Client: What is the target?

Consultant: A bacterial protein containing a DUF503 domain. The site spans one face of a helix, the neighbouring strand and the loop joining them.

Client: Here are the sequences, numbered sequentially along each chain rather than by an antibody scheme.

Target: MMIGLLEIDLFSEQFHSLKEKRRLLSSLKERLKHKFNIAVVESAYQDLWQQAQLSVVSLGPNRSILENTFKQIEDFIFLNYALQISKINIRYF

Starting nanobody: QVQLVESGGGLVQAGGSLRLSCAASGLTGIIRHAGWFRQAPGKEREFVAAIKSDGKTYYADSVKGRFTISRDNSKNTQYLQMNSLKPEDTAVYYCAALVSSVGRSGTAKSYWGQGTQVTVSS

Predicted structure:
């Protein structure tokens, strides 16, 4: 059994207020939780309009399963949101 | 440095066709997904089409049956064939790519082009 932590930095020039960012991130977090067995929070840049960091934790039987889950999350963001993925860090425990 | 450069935009009459190209250079990894977004004046940028590395394609409902996305991996180039164009297709079209790092599992970045204008006149 293994724990994975995915940190995703996001950017969008489309956000013109914190309210717009929070609405989109709330939608993204809820959709991720419905599709994947994960916990997710906004973990940085809470007071910036155009930047966000999401931290995702998942529990799985092995590293390969967790890698696949995190790849699917990255794909989901790319396919469903006009957001730039500017940085990704992944750690396993 | 990774760069995406769009070409093929322009002015076309309603009912006409255009083919957009997006060439990638400076790649540090493998293009996992390639796609197109568009932004009309005063509107949010919206998804148009994407093609995955396995060849599966995805389209917004507003363009299904009219637009076709494809890619040529040997040229690191993706294409958007736009047929039966309507005035509501007028927008700046941006290509985008999700690029995975070689040798690092789960690491990716997305990149965006500068955009190409498509104008559909009635």
């Amino acid at each position: 059994m293994m724990i994975g932590l995915l940190e995703i930095d996001l950017f969008s020039e489309q956000f013109h207020s914190l309210k717009e960012k929070r609405r989109l991130l709330s939608s993204l977090k809820e959709r991720l939780k419905h599709k994947f067995n994960i916990a997710v929070v906004e973990s940085a840049y809470q007071d910036l309009w155009q930047q966000a960091q999401l931290s995702v934790v998942s529990l799985g039987p092995n590293r390969s399963i967790l890698e696949n889950t995190f790849k699917q999350i990255e794909d989901f963001i790319f396919l469903n949101y006009a957001l730039q993925i500017s940085k990704i860090n992944i750690r396993y425990f | 440095q990774v760069q995406l450069v769009e070409s093929g935009g322009g002015l076309v009459q309603a009912g006409g066709s255009l083919r957009l190209s997006c060439a990638a250079s400076g790649l540090t990894g493998i293009i996992r997904h390639a796609g197109w977004f568009r932004q009309a004046p005063g509107k949010e940028r919206e998804f148009v089409a994407a093609i995955k590395s396995d060849g599966k394609t995805y389209y917004a409902d507003s363009v299904k049956g009219r637009f076709t996305i494809s890619r040529d991996n040997s040229k690191n180039t993706q294409y958007l064939q736009m047929n039966s164009l309507k005035p509501e297709d007028t927008a700046v079209y941006y290509c985008a790519a999700l690029v995975s790092s070689v040798g690092r599992s789960g690491t990716a970045k997305s990149y965006w082009g500068q955009g190409t204008q498509v104008t559909v006149s009635s």

Consultant: All the structures and outcomes we discuss are computed, and none has experimental confirmation. Each candidate is compared with the best so far, the parent sequence.

Client: In the binder's CDR3, Leu98 rests on target Phe78, Ser105 meets Glu67, and Gly106 grazes Glu74, Ile88 and Ile90. Do L98H, S105K and G106L impair binding?

Consultant: Yes, predicted binding is severely impaired, and no reliable complex emerges. Polar histidine may suit Phe78 poorly, but three simultaneous replacements obscure the cause.

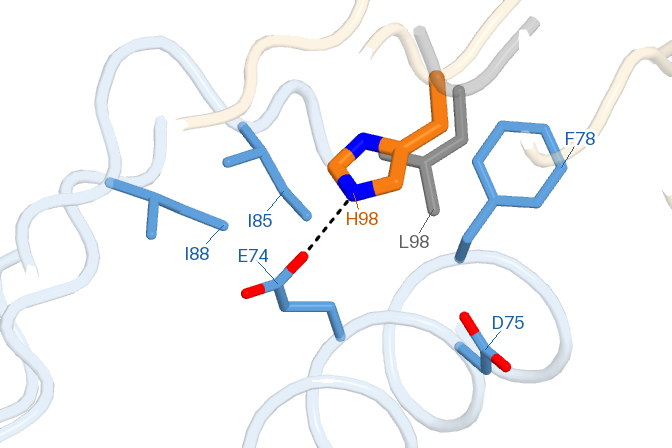
L98H near target Glu74, Phe78 and Ile88, with the old side chain gray, the new one orange and target residues blue. The close-ups each come from a single predicted structure, whose polar contacts are dashed; some don't hold up in repeat predictions, and the text doesn't count them.

Client: Binder His33, in CDR1, hydrogen-bonds to Asp75 and touches Phe78, while Ala108 brushes Glu74, Ile85 and Ile88. If we make H33I and A108K, do we lose affinity?

Consultant: No, we are predicted to gain it, and both carry forward. Ile33 lies against Asp75, Phe78 and Leu79. Lys108 leans on Ile88 and forms a salt bridge with Glu74, and binder Lys52 gains one with Asp75. Hydrophobic cover and charge pairing probably outweigh the lost hydrogen bond.

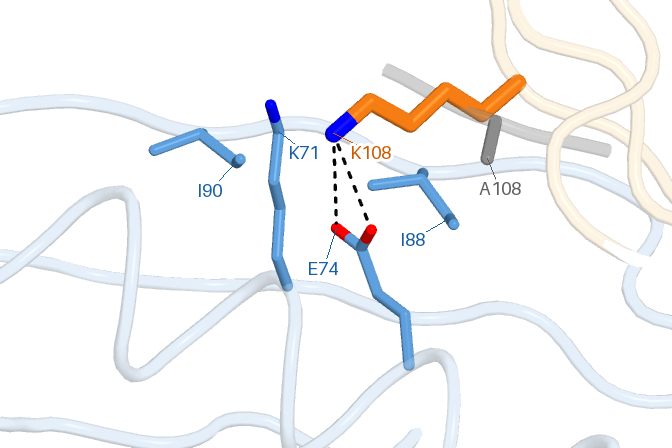
A108K beside target Lys71, Glu74, Ile88 and Ile90.

Client: Binder Ile33 covers Asp75, Phe78 and Leu79, Tyr58 has no stable contact, and Ser110 touches Phe78 and bonds to Ile85's backbone. Could I33V, Y58D and S110N weaken the interaction?

Consultant: Yes, they likely weaken it greatly. Asn110 adds a hydrogen bond to Leu83's backbone, but the shorter Val33 loses Leu79, which Asp58 only skims. Trading hydrophobic cover for a charge near that leucine may be the cost.

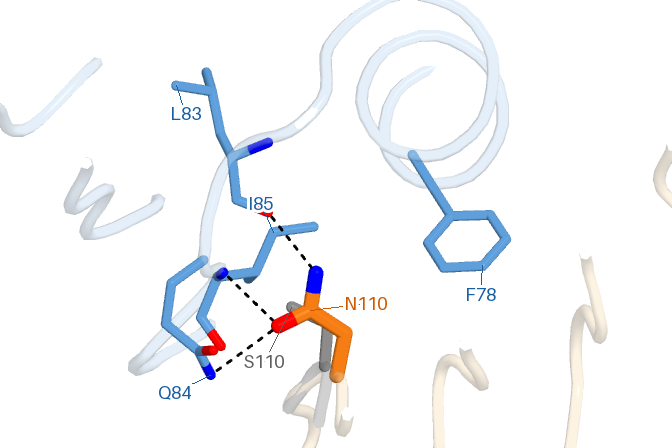
S110N with target Phe78, Leu83, Gln84 and Ile85.

Client: Binder Ile33, Leu98 and Ser110 all touch Phe78. Determine whether binding rises after I33V, L98V and S110T.

Consultant: No, predicted binding falls steeply, with no dependable placement of the binder. These replacements look conservative, but two shortened side chains may leave gaps around the aromatic ring.

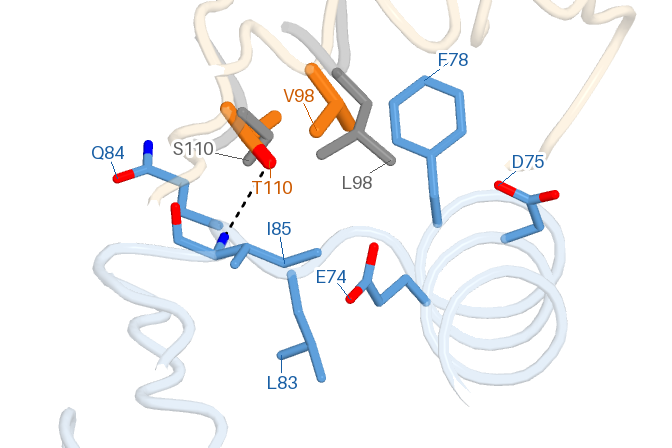
S110T and L98V near target Glu74, Phe78 and Ile85.

Client: Binder Ser100, Gly106 and Thr107, all in CDR3, have no lasting target contact. What's the verdict on S100Q, G106N and T107I?

Consultant: Favourable: modelled binding improves, and this becomes the parent sequence. The new residues make no lasting contact either, so contacts don't explain the gain. An effect on loop shape is possible.

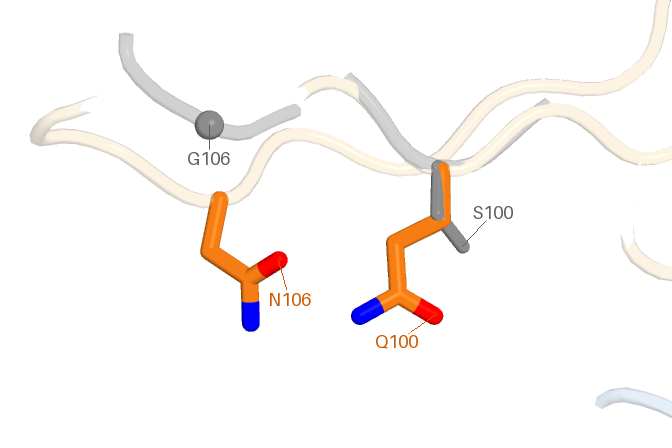
G106N and S100Q, with no target residue close enough to be drawn.

Client: Binder Arg104, Ser105 and Ile107 lack steady contacts, while Ser110 holds Phe78 and Ile85. What's the binding outcome of R104N, S105P, I107L and S110Q?

Consultant: A predicted improvement, so all four stay. Gln110 keeps the backbone pairing with Ile85 and adds hydrogen bonds to Leu83 and Gln84. Leu107 meets Asn89, and binder Asn106 now pairs its backbone with Ile90. CDR3 seems to lie more fully along the target strand. Asn104 and Pro105 make no stable contact, though proline may stiffen the loop.

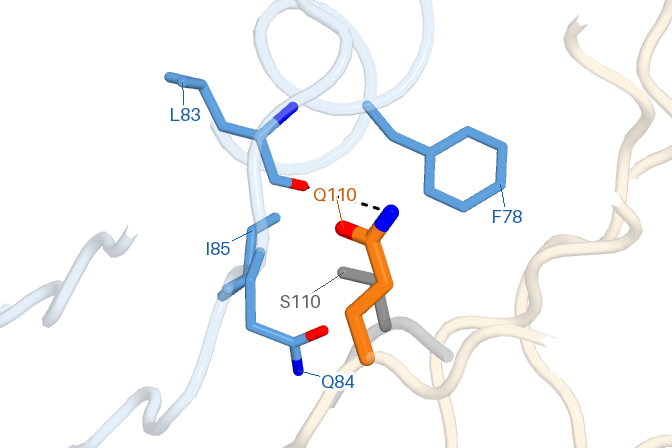
S110Q alongside target Phe78, Leu83, Gln84 and Ile85.

Client: Binder Gly35 sits at the fringe of Phe78, and Lys109 lies against Ser86. Do G35K and K109Q impair binding?

Consultant: Yes, heavily, according to the prediction. The binder shifts, with Lys35 bonding to Ile85's backbone and Gln109 touching Lys87. Binder Ile33 loses Leu79, and framework Phe37 loses Phe78. There may be too little room for lysine at 35.

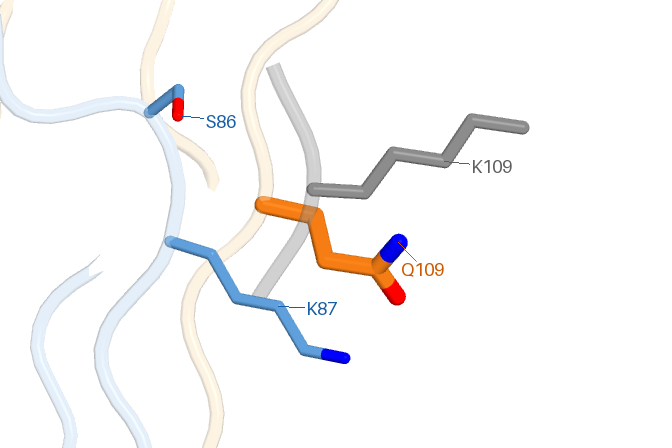
K109Q near target Ser86 and Lys87, with the old binder laid onto the new pose.

Client: In the binder's CDR2, Lys52 forms a salt bridge with Asp75, Ser53 has no steady partner, and Tyr58 touches Leu79. If we make K52I, S53K and Y58V, do we lose affinity?

Consultant: No, computed affinity rises, and this is the new parent sequence. Ile52 gives up the salt bridge but contacts both Asp75 and Leu79, while Val58 keeps Leu79. Lys53 lies along Lys71 and hydrogen-bonds to Asn68 and, through its backbone, to Asp75. Hydrophobic packing flanked by polar bonds plausibly suits this helix better.

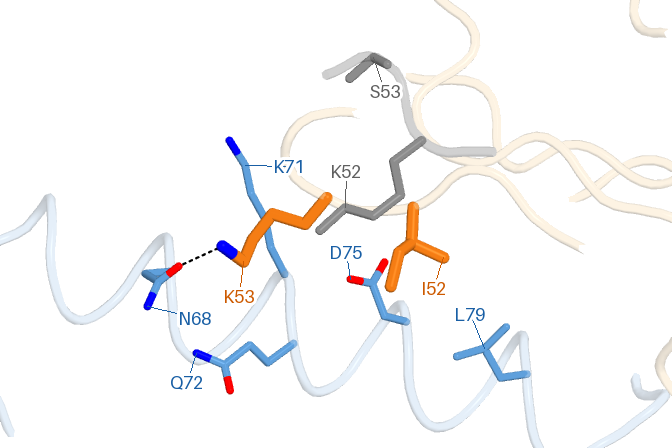
S53K and K52I by target Asn68, Lys71, Asp75 and Leu79, with the old binder laid onto the new pose.

Client: Binder Leu98 now rests on Glu74 and Ile88, Asn106 pairs with Ile90, and Lys109 touches Ser86. Could L98D, N106V and K109H weaken the interaction?

Consultant: Yes, a drastic weakening is expected, and no credible complex forms. Aspartate at 98 is a reasonable suspect, since it would remove hydrophobic contact and put negative charge near Glu74.

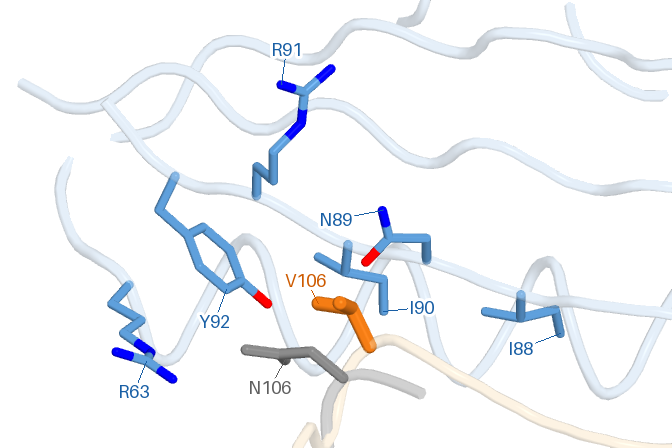
N106V near target Ile88, Asn89 and Ile90, with the variant laid onto the earlier pose.

Client: Binder Ile52 contacts Asp75 and Leu79, Lys53 engages Asn68, Lys71 and Asp75, and Leu98 touches Glu74 and Ile88. Determine whether binding rises after I52L, K53S and L98F.

Consultant: No, it falls sharply in the prediction. Phe98 reaches Phe78 and Ile85 as well, but Leu52 only grazes Asp75 and Ser53 loses its partners. Extra aromatic contact apparently cannot offset a detached CDR2, and the ring itself may crowd the site.

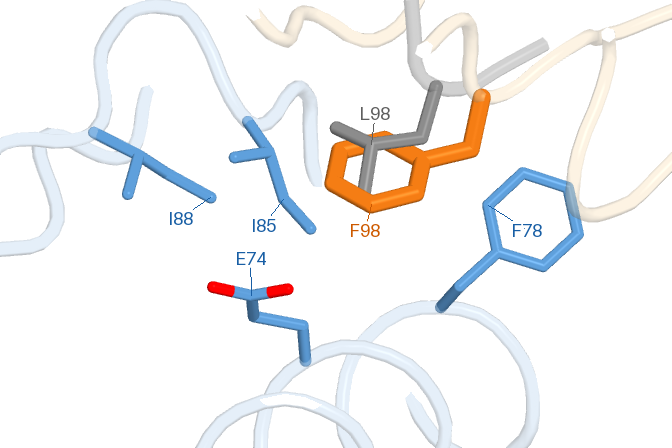
L98F among target Glu74, Phe78, Ile85 and Ile88.

Client: Binder Ile52 and Leu98 rest against the helix, Asn106 pairs with Ile90, and Tyr111 skims Gln84. What's the verdict on I52Q, L98N, N106R and Y111W?

Consultant: Unfavourable, with far weaker predicted binding and no trustworthy arrangement. Two hydrophobic contact residues turn polar, which could be enough, though none of the four is tested alone.

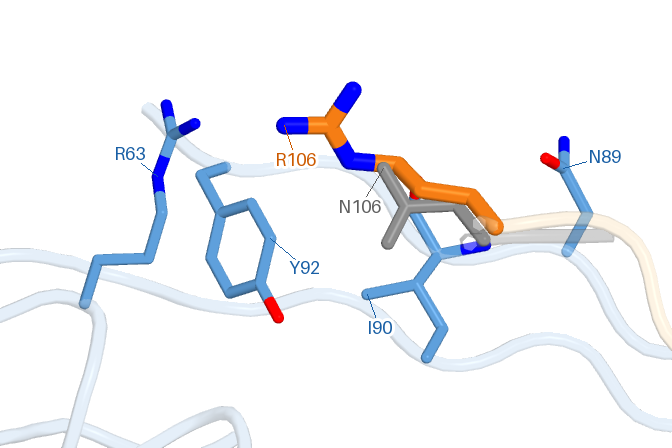
N106R near target Arg63, Asn89, Ile90 and Tyr92.

Client: Binder Ile33 and Ala96 both meet Phe78, and Asn106 lies on Ile90. What's the binding outcome of I33T, A96F and N106F?

Consultant: A large predicted reduction, with the binder's position left uncertain. Threonine offers less hydrophobic surface, and a ring at 96 may not fit where alanine already reaches Phe78.

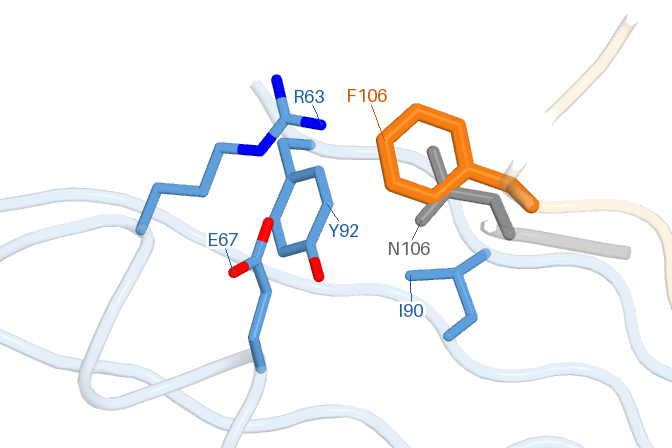
N106F near target Arg63, Glu67, Ile90 and Tyr92.

Client: Binder Arg32 forms salt bridges with Glu74 and Asp75, Ile33 touches Asp75 and Phe78, and Lys53 bonds to Asn68 and Asp75. Do R32Y, I33V and K53Y impair binding?

Consultant: Yes, modelled binding is badly impaired, and no convincing complex remains. Removing two positive charges near the target's acidic pair probably hurts, and Val33 may contribute.

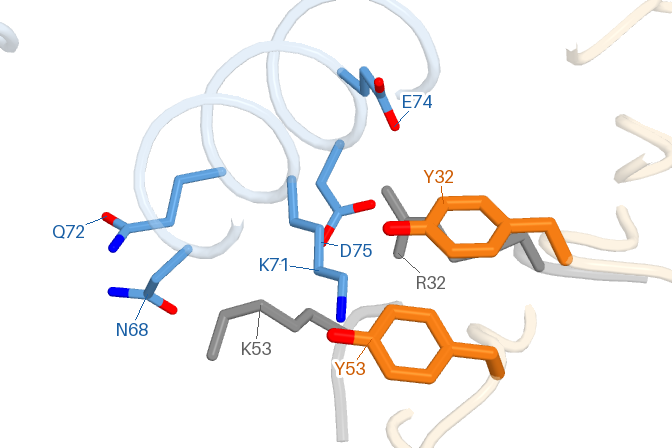
R32Y and K53Y near target Asn68, Lys71, Glu74 and Asp75.

Client: Binder Gly35 borders Phe78, Asn106 pairs with Ile90, and Gln110 bonds to Leu83, Gln84 and Ile85. If we make G35F, N106I and Q110I, do we lose affinity?

Consultant: Yes, expected affinity plunges, and the binder finds no reliable position. Isoleucine cannot make glutamine's side-chain hydrogen bond, and phenylalanine at 35 may collide with the target.

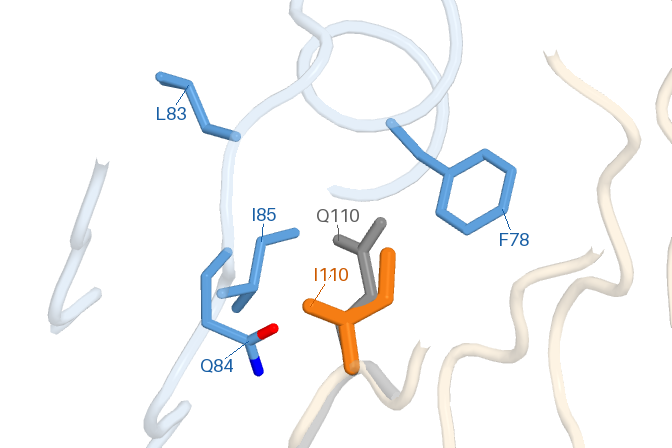
Q110I by target Phe78, Leu83, Gln84 and Ile85, with the variant laid onto the earlier pose.

Client: Binder Ile52 lies on Asp75 and Leu79, Asn106 on Ile90, and Lys109 on Ser86. Could I52N, N106L and K109S weaken the interaction?

Consultant: Yes, they likely weaken it a great deal. Leu106 preserves the Ile90 pairing and Ser109 bonds to Ser86's backbone. However, Asn52 makes no stable contact and binder Lys53 loses Asn68, which suggests the trouble lies along the helix.

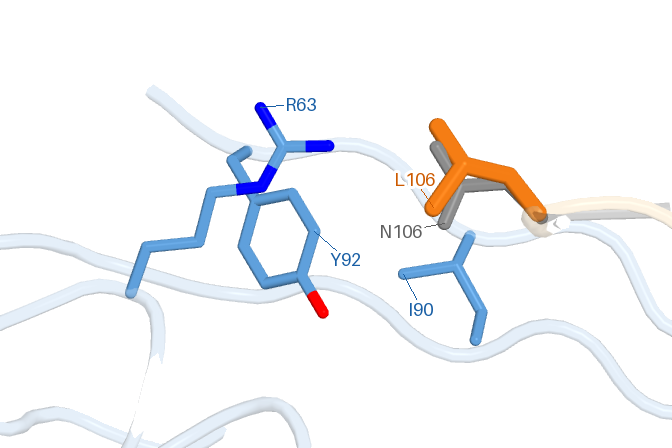
N106L beside target Arg63, Ile90 and Tyr92.

Client: Binder Ile52 and Lys53 hold the helix from Asn68 to Leu79, and Asn106 rests on Ile90. Determine whether binding rises after I52K, K53S and N106G, which restore the starting residues.

Consultant: No, predicted binding falls, though not drastically. Lys52 recovers its salt bridge with Asp75, but Ser53 has no steady contact, and Gly106 keeps only the backbone bond to Ile90. The salt bridge seems not to repay the lost packing and hydrogen bonds.

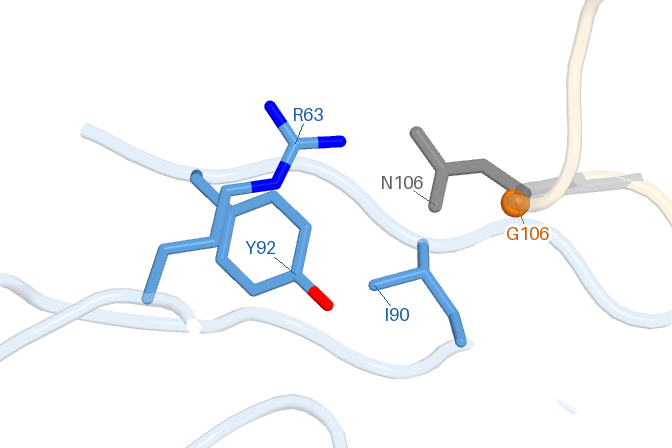
N106G beside target Arg63, Ile90 and Tyr92.

Client: Binder Gly35 just reaches Phe78, while Gln110 touches it and bonds to Leu83, Gln84 and Ile85. What's the verdict on G35N and Q110L?

Consultant: Unfavourable, with much weaker computed binding. The binder moves, and Leu110 touches Phe11 and pairs with Ser86 instead of Ile85. Asn35 finds no partner, and binder Arg32 ends up near the like-charged Lys71. Either replacement could have upset the strand alignment.

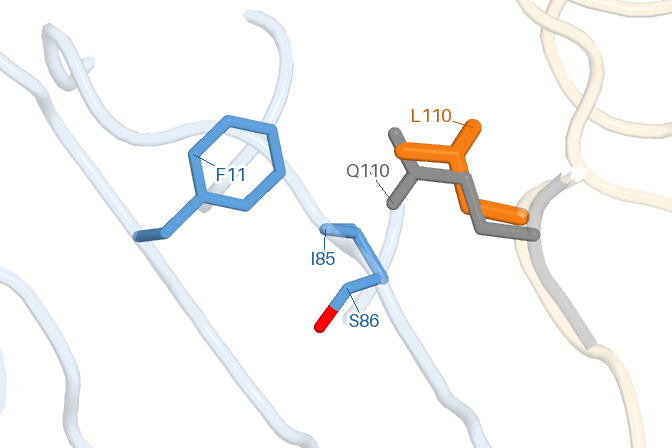
Q110L near target Phe11, Ile85 and Ser86, with the old binder laid onto the new pose.

Client: Binder Arg32 engages Lys71, Glu74 and Asp75, Ala34 grazes Phe78, and Lys53 contacts Asn68, Lys71 and Asp75. What's the binding outcome of R32H, A34I and K53R?

Consultant: A steep predicted reduction. His32 and Ile34 make no lasting contact. Arg53 takes over the salt bridges to Glu74 and Asp75, but sits close to the positive Lys71 and lacks the Asn68 bond. Supplying the charge from another position appears insufficient.

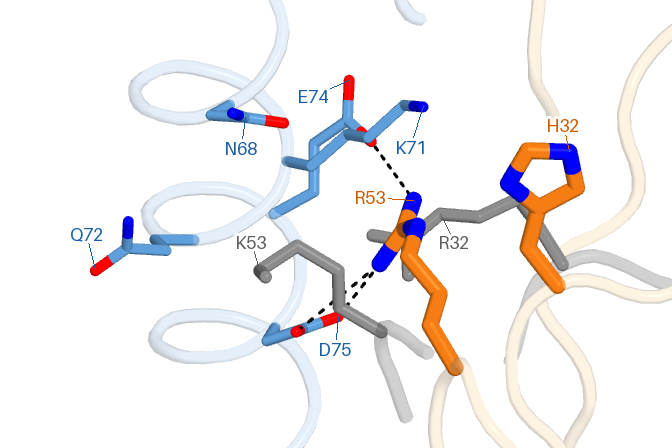
K53R and R32H near target Asn68, Lys71, Glu74 and Asp75.

Client: Which candidate is best overall?

Consultant: The one that adds K52I, S53K and Y58V to the earlier retained replacements. It is predicted to bind far better than the start, with a confidently modelled interface.

Final nanobody: QVQLVESGGGLVQAGGSLRLSCAASGLTGIIRIAGWFRQAPGKEREFVAAIIKDGKTVYADSVKGRFTISRDNSKNTQYLQMNSLKPEDTAVYYCAALVQSVGNPNLKKQYWGQGTQVTVSS

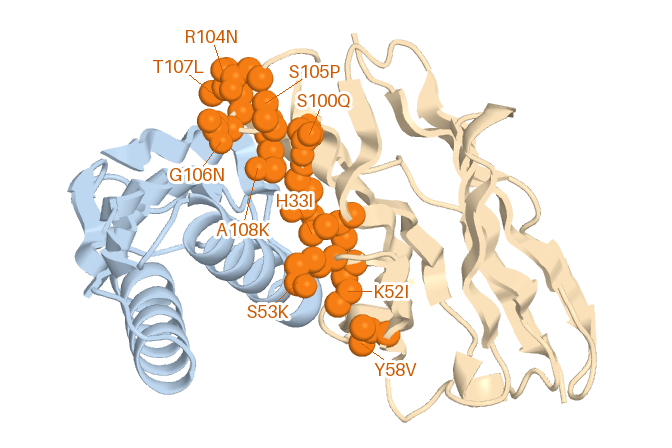
The whole final complex, with the target pale blue, the binder pale orange and side chains that differ from the start as orange spheres.

Client: What does this target want from a binder?

Consultant: The predictions favour hydrophobic cover for target Phe78 and Leu79, from binder Ile33, Ile52, Val58 and Ala96, supported by framework Phe37 and Phe47. Leu98 sits between helix and strand, against Glu74 and Ile88. Target Glu74 and Asp75 suit long positive side chains, binder Arg32 and Lys108, with Lys53 reaching Asn68. Along the target strand, they favour backbone pairing from binder 106, 108 and 110 to Ile90, Ile88 and Ile85, with glutamine at 110 also bonding to Leu83.

Because replacements come in groups, individual blame is uncertain. Still, the predictions argue against shortening Ile33, replacing Leu98 or Arg32, making 52 polar, enlarging Gly35 or Ala96, and putting a hydrophobic side chain at 110.